Designing a nanobody against a bacterial thioesterase

The target is a bacterial thioesterase, and the binder is a nanobody, a single antibody domain with three binding loops, CDR1 to CDR3. Every structure and every effect on binding described here comes from computation, not experiment.

Target sequence: MRFTIKQAVRFRDLDAMGHVNNATYFTYMEEARKEFFNHLLNCASPEDFPFVLAGISCNFSKPIQLKDKVLAVDLWLTHLGRKSFTFSYELYRPDEPSWVFATGESVQVFYDYQQNKSIEIPTDFKVKVQQYLGPKGKS

Starting nanobody: EVQLVESGGGVVQPGGSLRLSCVASRIDLFLFKMAWYRQTPGNQRDWLATIAFTGRTKYADSVKGRFTVSRDNAKNTVYLQMNSLRPEDTALYYCRDESDGYWGQGTLVTVSS

In silico complex, binder last:
Amino acid sequence: MRFTIKQAVRFRDLDAMGHVNNATYFTYMEEARKEFFNHLLNCASPEDFPFVLAGISCNFSKPIQLKDKVLAVDLWLTHLGRKSFTFSYELYRPDEPSWVFATGESVQVFYDYQQNKSIEIPTDFKVKVQQYLGPKGKS
Amino acid sequence: EVQLVESGGGVVQPGGSLRLSCVASRIDLFLFKMAWYRQTPGNQRDWLATIAFTGRTKYADSVKGRFTVSRDNAKNTVYLQMNSLRPEDTALYYCRDESDGYWGQGTLVTVSS
């Protein structure tokens, strides 16, 4: 399954052209990660995340404007490796899901801050996220 | 079956110290966020301290500066170092997995002369 949040479009998100600044799309993706881990692990604070962000990307398809008011962000796993896992994202209109603003991807690496090194993903974590594992493409 | 087992409780004089341990039964268990609580007869369990997998900690005001929580992720063990103990610290001490809500059985700490 996909984890979904609703994100308000704020006036402060807009550039001079009246479109959401491209950098802000990454903020929307970060909010989705924060909400997902609060849901999964009862953790609201990013500083408590047992991961480091190794990479993040976004393909911009359609501009988000203030008139959109709210967008939906889907988050799910598309890869579950030995030390790392990949989130995929889809940003779209809540009332018209075929209207996709952007797609994204991020790679997280399990990390032990006490030992300052990457670690294997714990088995229990793999079990917790299994229901969110799915293909990159649309179904 | 997940079990959390506390140990290290006992009788100690005021001003003394004790170190409590909480061991999880499964090595593969992801203990993301762990906490210590205590309970006196007739009262609710009081939160004392929380420690995340990363080692980040939080403390209740009543124990801040006297109690230290730590963890060894390789051993699935969480510790509570209790210093400068007072008679009002006498209680049954519990560890808890905050993510999944598992409780241990408790270990008794008695502070008396």

Residues are numbered sequentially along each chain, not by an antibody scheme.

In the starting design, CDR1 lays aromatic rings against the target. Phe30 rests on target Pro50, Phe110 and Pro122, and Phe32 on target Leu41, Cys43, Asp48 and Pro50, while Lys33 hydrogen-bonds to the backbone of target Asn42. In CDR2, Ala52 touches target Asp48, Phe53 lies against target Pro50 and Ile119, and Thr54 meets target Asp48 and Tyr113. Arg56 forms salt bridges with target Glu47 and Asp48. From CDR3, Ser99 hydrogen-bonds to the backbone of target Leu41, and Asp100 pairs with target Lys128. This design is the current lead as the rounds begin.

Round 1. Changing Asp28 to Ser, Phe32 to Ile and Thr54 to Leu is predicted to impair binding severely. The variant has no reliable placement on the target. Asp28 had no steady contact to lose, so suspicion falls on removing the ring from beside target Leu41 and Pro50, or on putting a greasy leucine next to target Asp48. The edits cannot be separated, and none is kept.

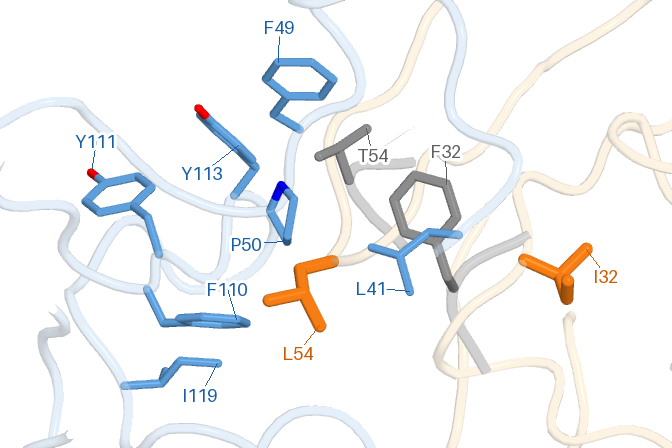
Thr54 to Leu and Phe32 to Ile near target Leu41, Pro50 and Tyr113, with old side chains gray, new ones orange and target residues blue. Only one of the repeated predictions is pictured each time, with dashes for its possible hydrogen bonds; some don't hold up in repeat predictions, and the text doesn't count them.

Round 2. With Phe32 to Tyr alone, predicted affinity is much lower. Tyrosine adds only a hydroxyl to the ring that lay against target Leu41, Cys43, Asp48 and Pro50, yet the complex can no longer be modelled with confidence. A buried hydroxyl needs a partner and may lack one in this design, though no contacts are available to confirm that. Phe32 stays.

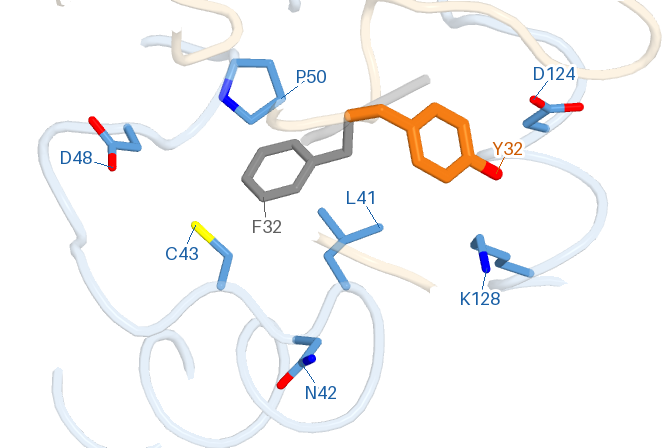
Phe32 to Tyr, with target Leu41, Cys43, Asp48, Pro50 and Asp124.

Round 3. Leu29 to Arg, Thr54 to Asn and Ser99 to Val leave predicted binding about the same. Arg29 turns a glancing contact with target Asp124 into a salt bridge, and Asn54 adds a hydrogen bond to the backbone of target Glu47. Val99, lacking a hydroxyl, trades its bond to the backbone of target Leu41 for nonpolar contact. Gains and losses may cancel, and the current lead stands.

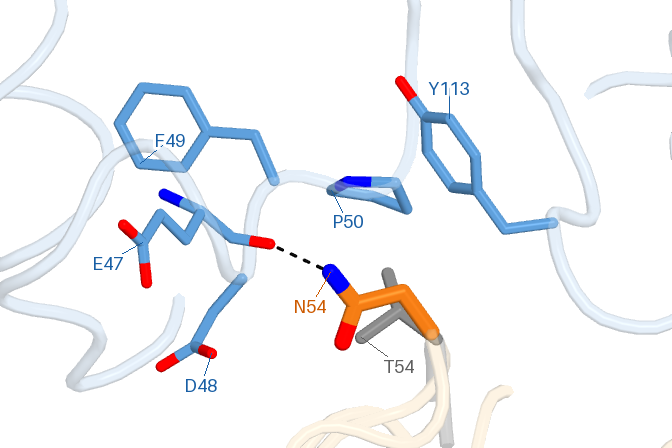
Thr54 to Asn, with target Glu47, Asp48 and Tyr113.

Round 4. Under the edit Phe32 to Leu, the modelled interface deteriorates sharply, and no dependable binding position emerges. Leucine is hydrophobic but smaller and branched, which suggests that the surface around target Leu41 and Pro50 needs the breadth of a flat ring. The edit is dropped.

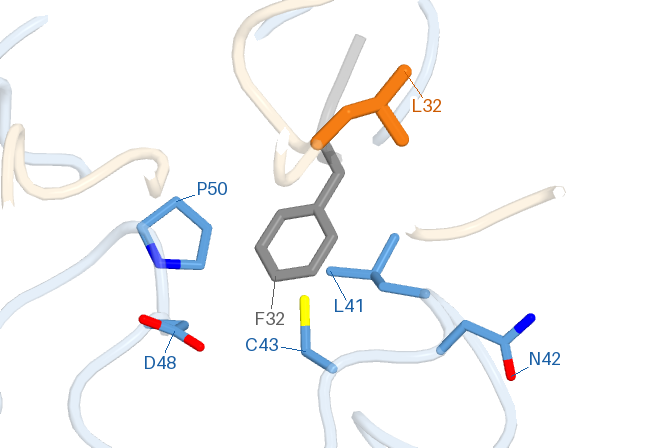
Phe32 to Leu, with target Leu41, Cys43, Asp48 and Pro50.

Round 5. A variant with Arg26 to Leu, Arg56 to Gln and Ser99 to Met is predicted to bind far worse. Its position on the target is uncertain. Arg26 only grazed target Asp124, but neutral Gln56 cannot replace the salt bridges to target Glu47 and Asp48, and Met99 puts a long chain where a hydroxyl met the backbone of target Leu41. Either could matter, and all the edits are discarded.

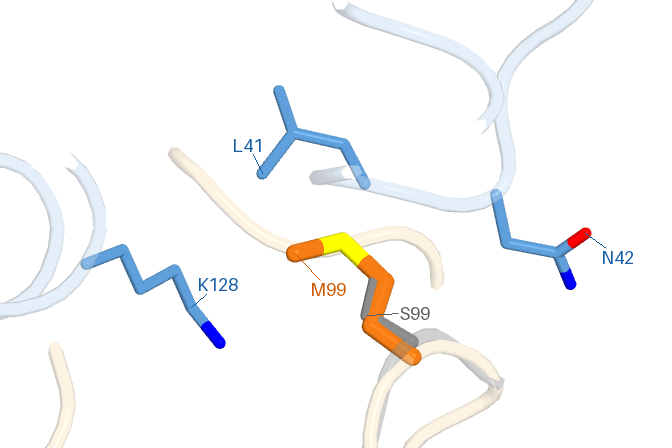
Ser99 to Met, overlaid on the earlier design's pose, with target Leu41, Asn42 and Lys128.

Round 6. Combining Phe53 to Tyr with Asp100 to His is predicted to improve binding. Tyr53 keeps the ring against target Pro50 and Ile119 and now hydrogen-bonds to target Asp112. His100 gives up the salt bridge to target Lys128 for a hydrogen bond to target Asp124, and Arg56 gains a bond to target Ser45. Both new side chains can donate hydrogen bonds, which plausibly suits these acidic neighbours. The credit is shared, and this becomes the current lead.

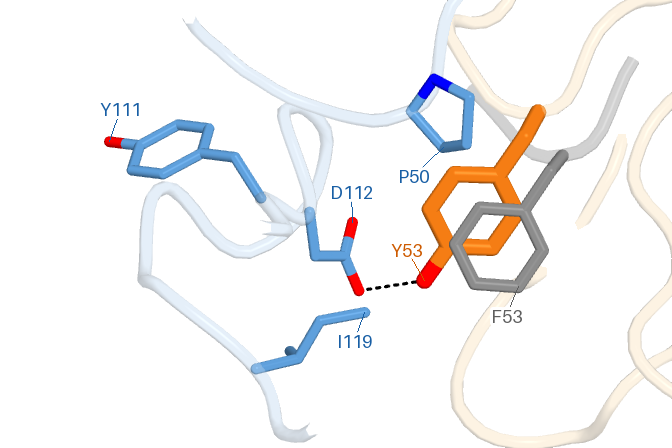
Phe53 to Tyr, with target Pro50, Asp112 and Ile119.

Round 7. After Asp28 to Glu, Leu29 to Gly and Phe30 to Ile, predicted affinity is lower. Positions 28 and 29 had only faint contact with target Asp124. Ile30 holds target Pro122 and reaches Phe125, but loses target Pro50, Ile119 and a backbone bond to Asp124. The nanobody shifts, and Lys33 leaves target Asn42 for Asp48. Isoleucine may be too short to span the patch the ring covered, although the glycine could also loosen the loop. Nothing is kept.

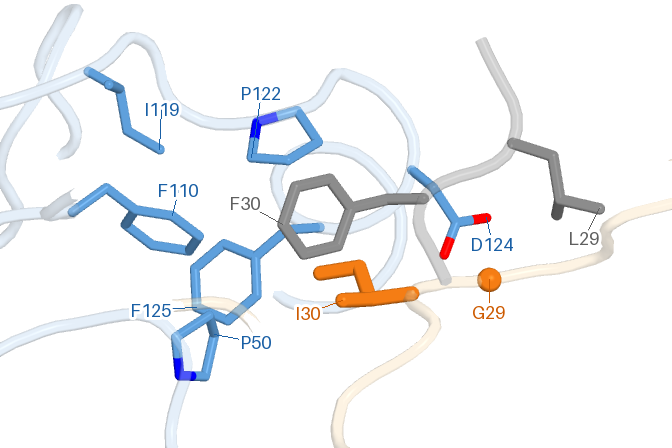
Phe30 to Ile and Leu29 to Gly, with target Pro50, Ile119, Pro122 and Phe125.

Round 8. Ser99 to Thr, on its own, is predicted to make binding much worse. Thr99 still touches target Leu41 but no longer bonds to its backbone. CDR1 rearranges too: Lys33 loses target Asn42, Phe30 loses target Ile119, and Phe32 exchanges target Phe125 for Cys43 and Phe49. Val99 gave up the same backbone bond in round 3 without a net cost, so the wider disturbance may be the better explanation. Ser99 remains.

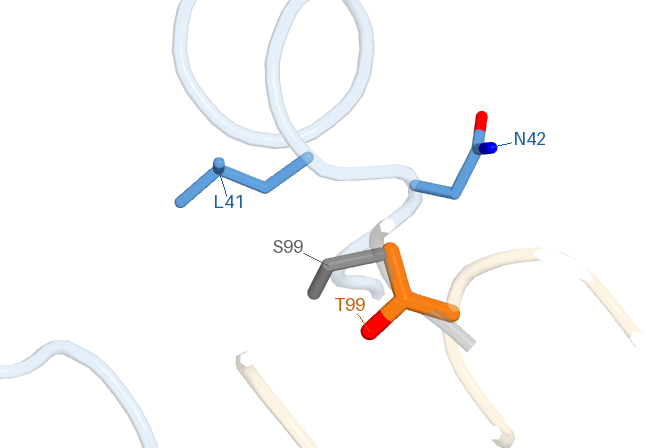
Ser99 to Thr, with target Leu41 and Asn42.

Round 9. With Phe32 to Tyr and Lys33 to Leu, the modelled interface deteriorates greatly, leaving no trustworthy arrangement to inspect. Leucine cannot make the lysine's hydrogen bond to the backbone of target Asn42, and the tyrosine again brings a polar group to a ring surrounded by target Leu41, Pro50 and Phe125. Their separate effects are unknown, and the current lead is unchanged.

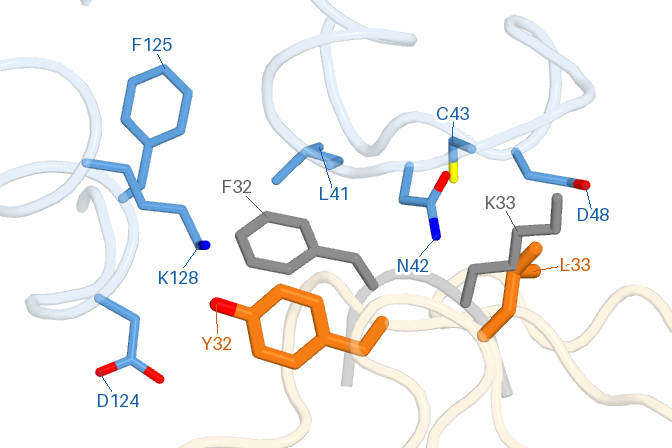
Phe32 to Tyr and Lys33 to Leu, with target Leu41, Asn42, Cys43 and Phe125.

Round 10. The design carrying Asp28 to Gly, Lys33 to Leu and Ser99 to Thr is predicted to bind better. Leu33 lies against target Asn42 and Cys43 in place of the lysine's hydrogen bond, and this time Thr99 keeps its bond to the backbone of target Leu41. Gly28 remains at the fringe. Framework Asn73 reaches target Gln114, while His100 loses its bond to target Asp124. Set beside round 8, this suggests that threonine's fit depends on the accompanying CDR1 edits. All three enter the current lead.

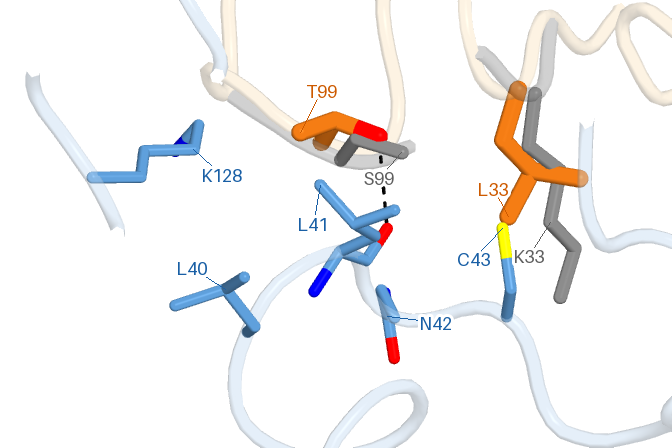
Ser99 to Thr and Lys33 to Leu, with target Leu41, Asn42 and Cys43.

Round 11. Phe32 to Tyr is made once more, and predicted affinity is higher. The ring stays on target Leu41 and Pro50, leaves Phe110, and hydrogen-bonds to target Asp124 and the backbone of Phe125. His100 now bonds to target Asp124 and Lys128. Phe30 gains target Pro50 but loses its backbone bond to Asp124, and Leu33 draws away from target Asn42 and Cys43. This variant differs from that of round 9 only by Gly28 and Thr99, so one or both presumably let the hydroxyl find its partners. Tyr32 is carried forward.

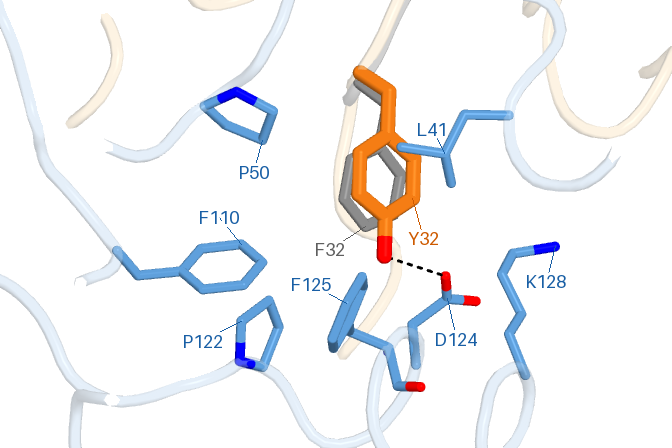
Phe32 to Tyr, with target Leu41, Pro50, Asp124 and Phe125.

Round 12. Ala52 to Tyr, Thr54 to Asn and Thr99 to Leu together are predicted to impair binding heavily. The model cannot settle on a complex. A tyrosine may not fit where little Ala52 meets target Asp48, and Leu99 has no hydroxyl for the backbone of target Leu41. Asn54 was tolerated in round 3, making it a less likely cause. The edits are set aside.

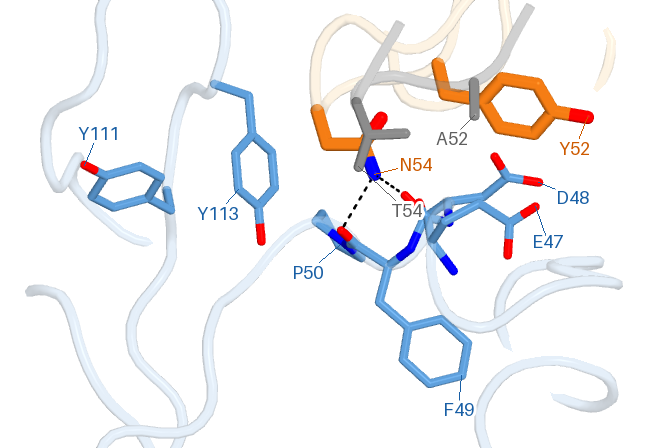
Thr54 to Asn and Ala52 to Tyr, with target Glu47, Asp48 and Tyr113.

Round 13. With Tyr53 to Arg, the nanobody is predicted to bind far worse. It adopts a different orientation, in which Arg53 has no lasting contact with the target. Arginine might seem a natural partner for target Asp112, but the tyrosine also covered target Pro50 and Ile119, and that nonpolar surface apparently needs the ring. Tyr53 is retained.

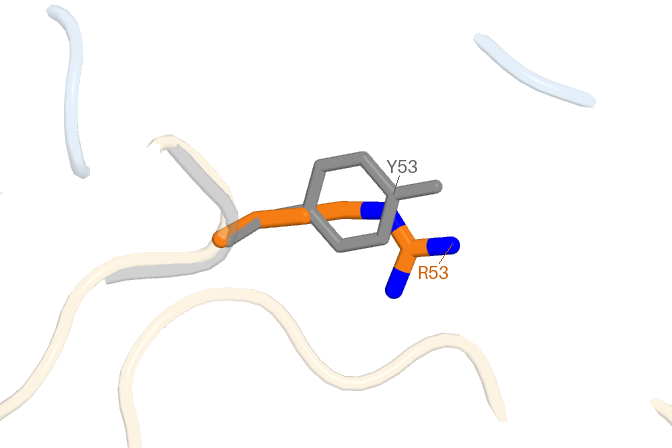
Tyr53 to Arg, with the earlier binder overlaid on the variant's pose and no target residues drawn.

Round 14. When Leu33 to Phe, Glu98 to Lys and Thr99 to Ala are combined, the modelled interface deteriorates. Phe33 makes firmer contact with target Cys43, but position 98 loses its backbone bond to target Asn42, and Ala99 touches target Leu41 without bonding to it. Tyr53 also slips off target Ile119, and His100 loses its bond to target Lys128. The added bulk seems not to repay the weaker hold of CDR3, and the current lead stays.

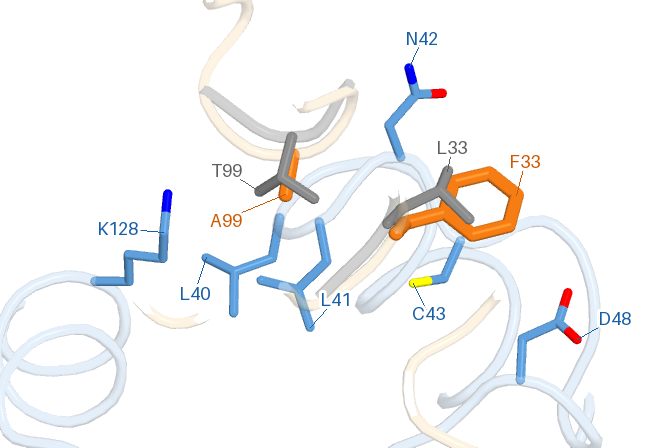
Thr99 to Ala and Leu33 to Phe, with target Leu41, Asn42 and Cys43.

Round 15. Predicted affinity is far lower with Phe30 to Leu, Tyr32 to Ser and Arg56 to His. No credible complex results. The edits strip away the rings covering target Leu41, Pro50 and Pro122, along with the dependable positive charge facing target Glu47 and Asp48. Serine has a hydroxyl but nothing like tyrosine's reach. Any of these losses could be responsible, and the variant is dropped.

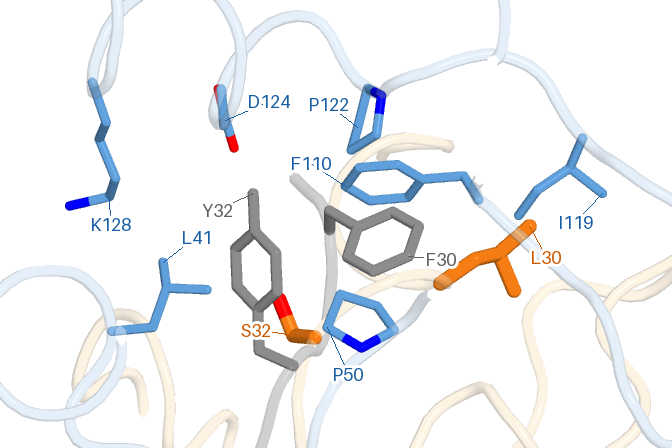
Tyr32 to Ser and Phe30 to Leu, with target Leu41, Pro50, Pro122 and Asp124.

Round 16. Tyr32 to Phe, Tyr53 to Phe and His100 to Asp are predicted to impair binding drastically, and the placement becomes unreliable. The rings survive, but the hydroxyl that bonded to target Asp124 and Phe125 is gone, and Asp100 returns a negative charge near target Asp124. These are all starting residues, so the round 10 edits appear to depend on at least one of the residues replaced here. The current lead holds.

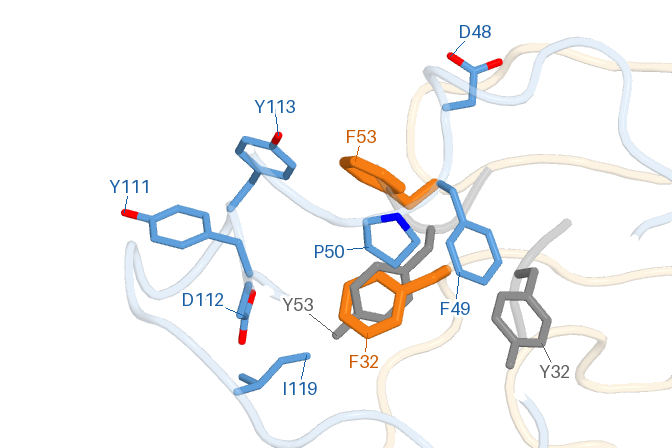
Tyr32 to Phe and Tyr53 to Phe, with target Pro50, Asp112 and Ile119.

Round 17. A design with Ala52 to Ser, Tyr53 to Phe and His100 to Gly is predicted to bind much worse. It cannot be positioned with any certainty. Glycine has no side chain to bond with target Asp124 and Lys128, Phe53 lacks a polar tip for target Asp112, and Ser52 adds a hydroxyl at a close contact with target Asp48. The cause is not isolated, and no edit is adopted.

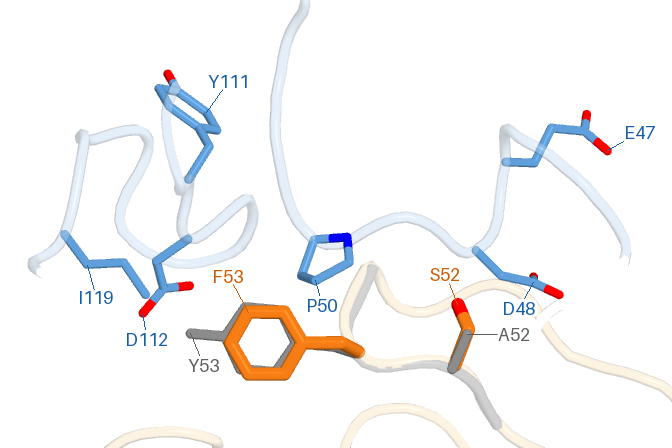
Tyr53 to Phe and Ala52 to Ser, overlaid on the earlier design's pose, with target Asp48, Pro50 and Asp112.

Round 18. With Leu33 to Thr, the modelled interface deteriorates markedly. Leucine only brushed target Asn42, Cys43 and Asp48, and threonine makes no steady contact, which hardly explains so large an effect. Elsewhere, however, Phe30 loses target Pro50, Tyr32 loses its bond to the backbone of target Phe125, and Tyr53 loses target Ile119. Leu33 may help hold those rings in place, and it stays.

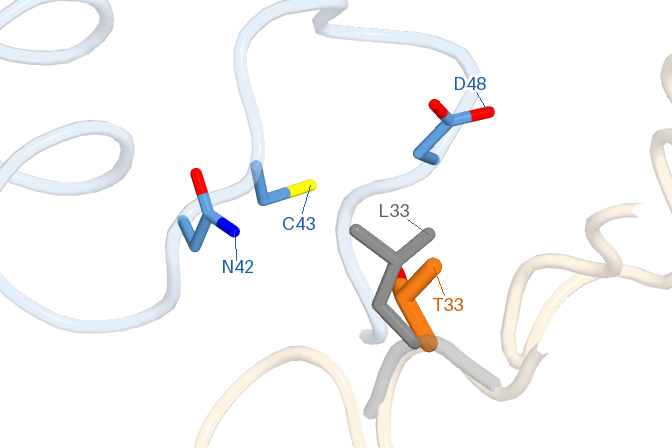
Leu33 to Thr, with target Asn42, Cys43 and Asp48.

The best design overall comes from round 11 and carries Asp28 to Gly, Phe32 to Tyr, Lys33 to Leu, Phe53 to Tyr, Ser99 to Thr and Asp100 to His. It is predicted to bind far better than the starting nanobody, with a confidently modelled interface.

Final nanobody: EVQLVESGGGVVQPGGSLRLSCVASRIGLFLYLMAWYRQTPGNQRDWLATIAYTGRTKYADSVKGRFTVSRDNAKNTVYLQMNSLRPEDTALYYCRDETHGYWGQGTLVTVSS

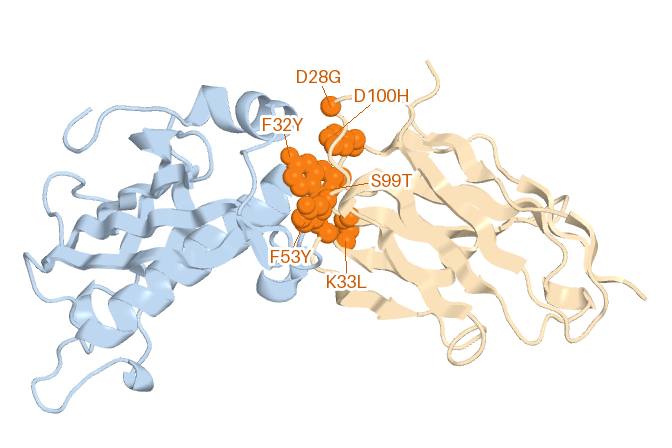
The whole final complex, with the target pale blue, the binder pale orange and side chains that differ from the start as orange spheres.

The predictions favor aromatic rings at binder positions 30, 32 and 53, gathered around target Pro50 and extending to target Leu41, Ile119 and Pro122. Phenylalanine serves at 30, and tyrosine at 53 beside target Asp112. At 32, tyrosine is preferred only where its hydroxyl can reach target Asp124 and the backbone of Phe125, as it does alongside Gly28, Leu33 and Thr99.

Around these rings, the models favor polar partners: Arg56 for target Glu47 and Asp48, His100 for target Asp124 and Lys128, and small hydroxyl-bearing residues at 54 and 99 for the backbones of target Glu47 and Leu41. Ala52 fits against target Asp48, the backbone of Glu98 holds target Asn42, and framework Arg71 and Asn73 add bonds to target Gln114. Support for several of these choices comes only from combined edits.

The predictions argue against replacing the rings with aliphatic or charged side chains, shortening Leu33 to threonine and, less certainly, removing the charge at 56 or adding bulk at 52 or 99. They also favor judging an edit together with its neighbours, since Tyr32 and Thr99 each impair predicted binding in one setting and belong to the best design in another.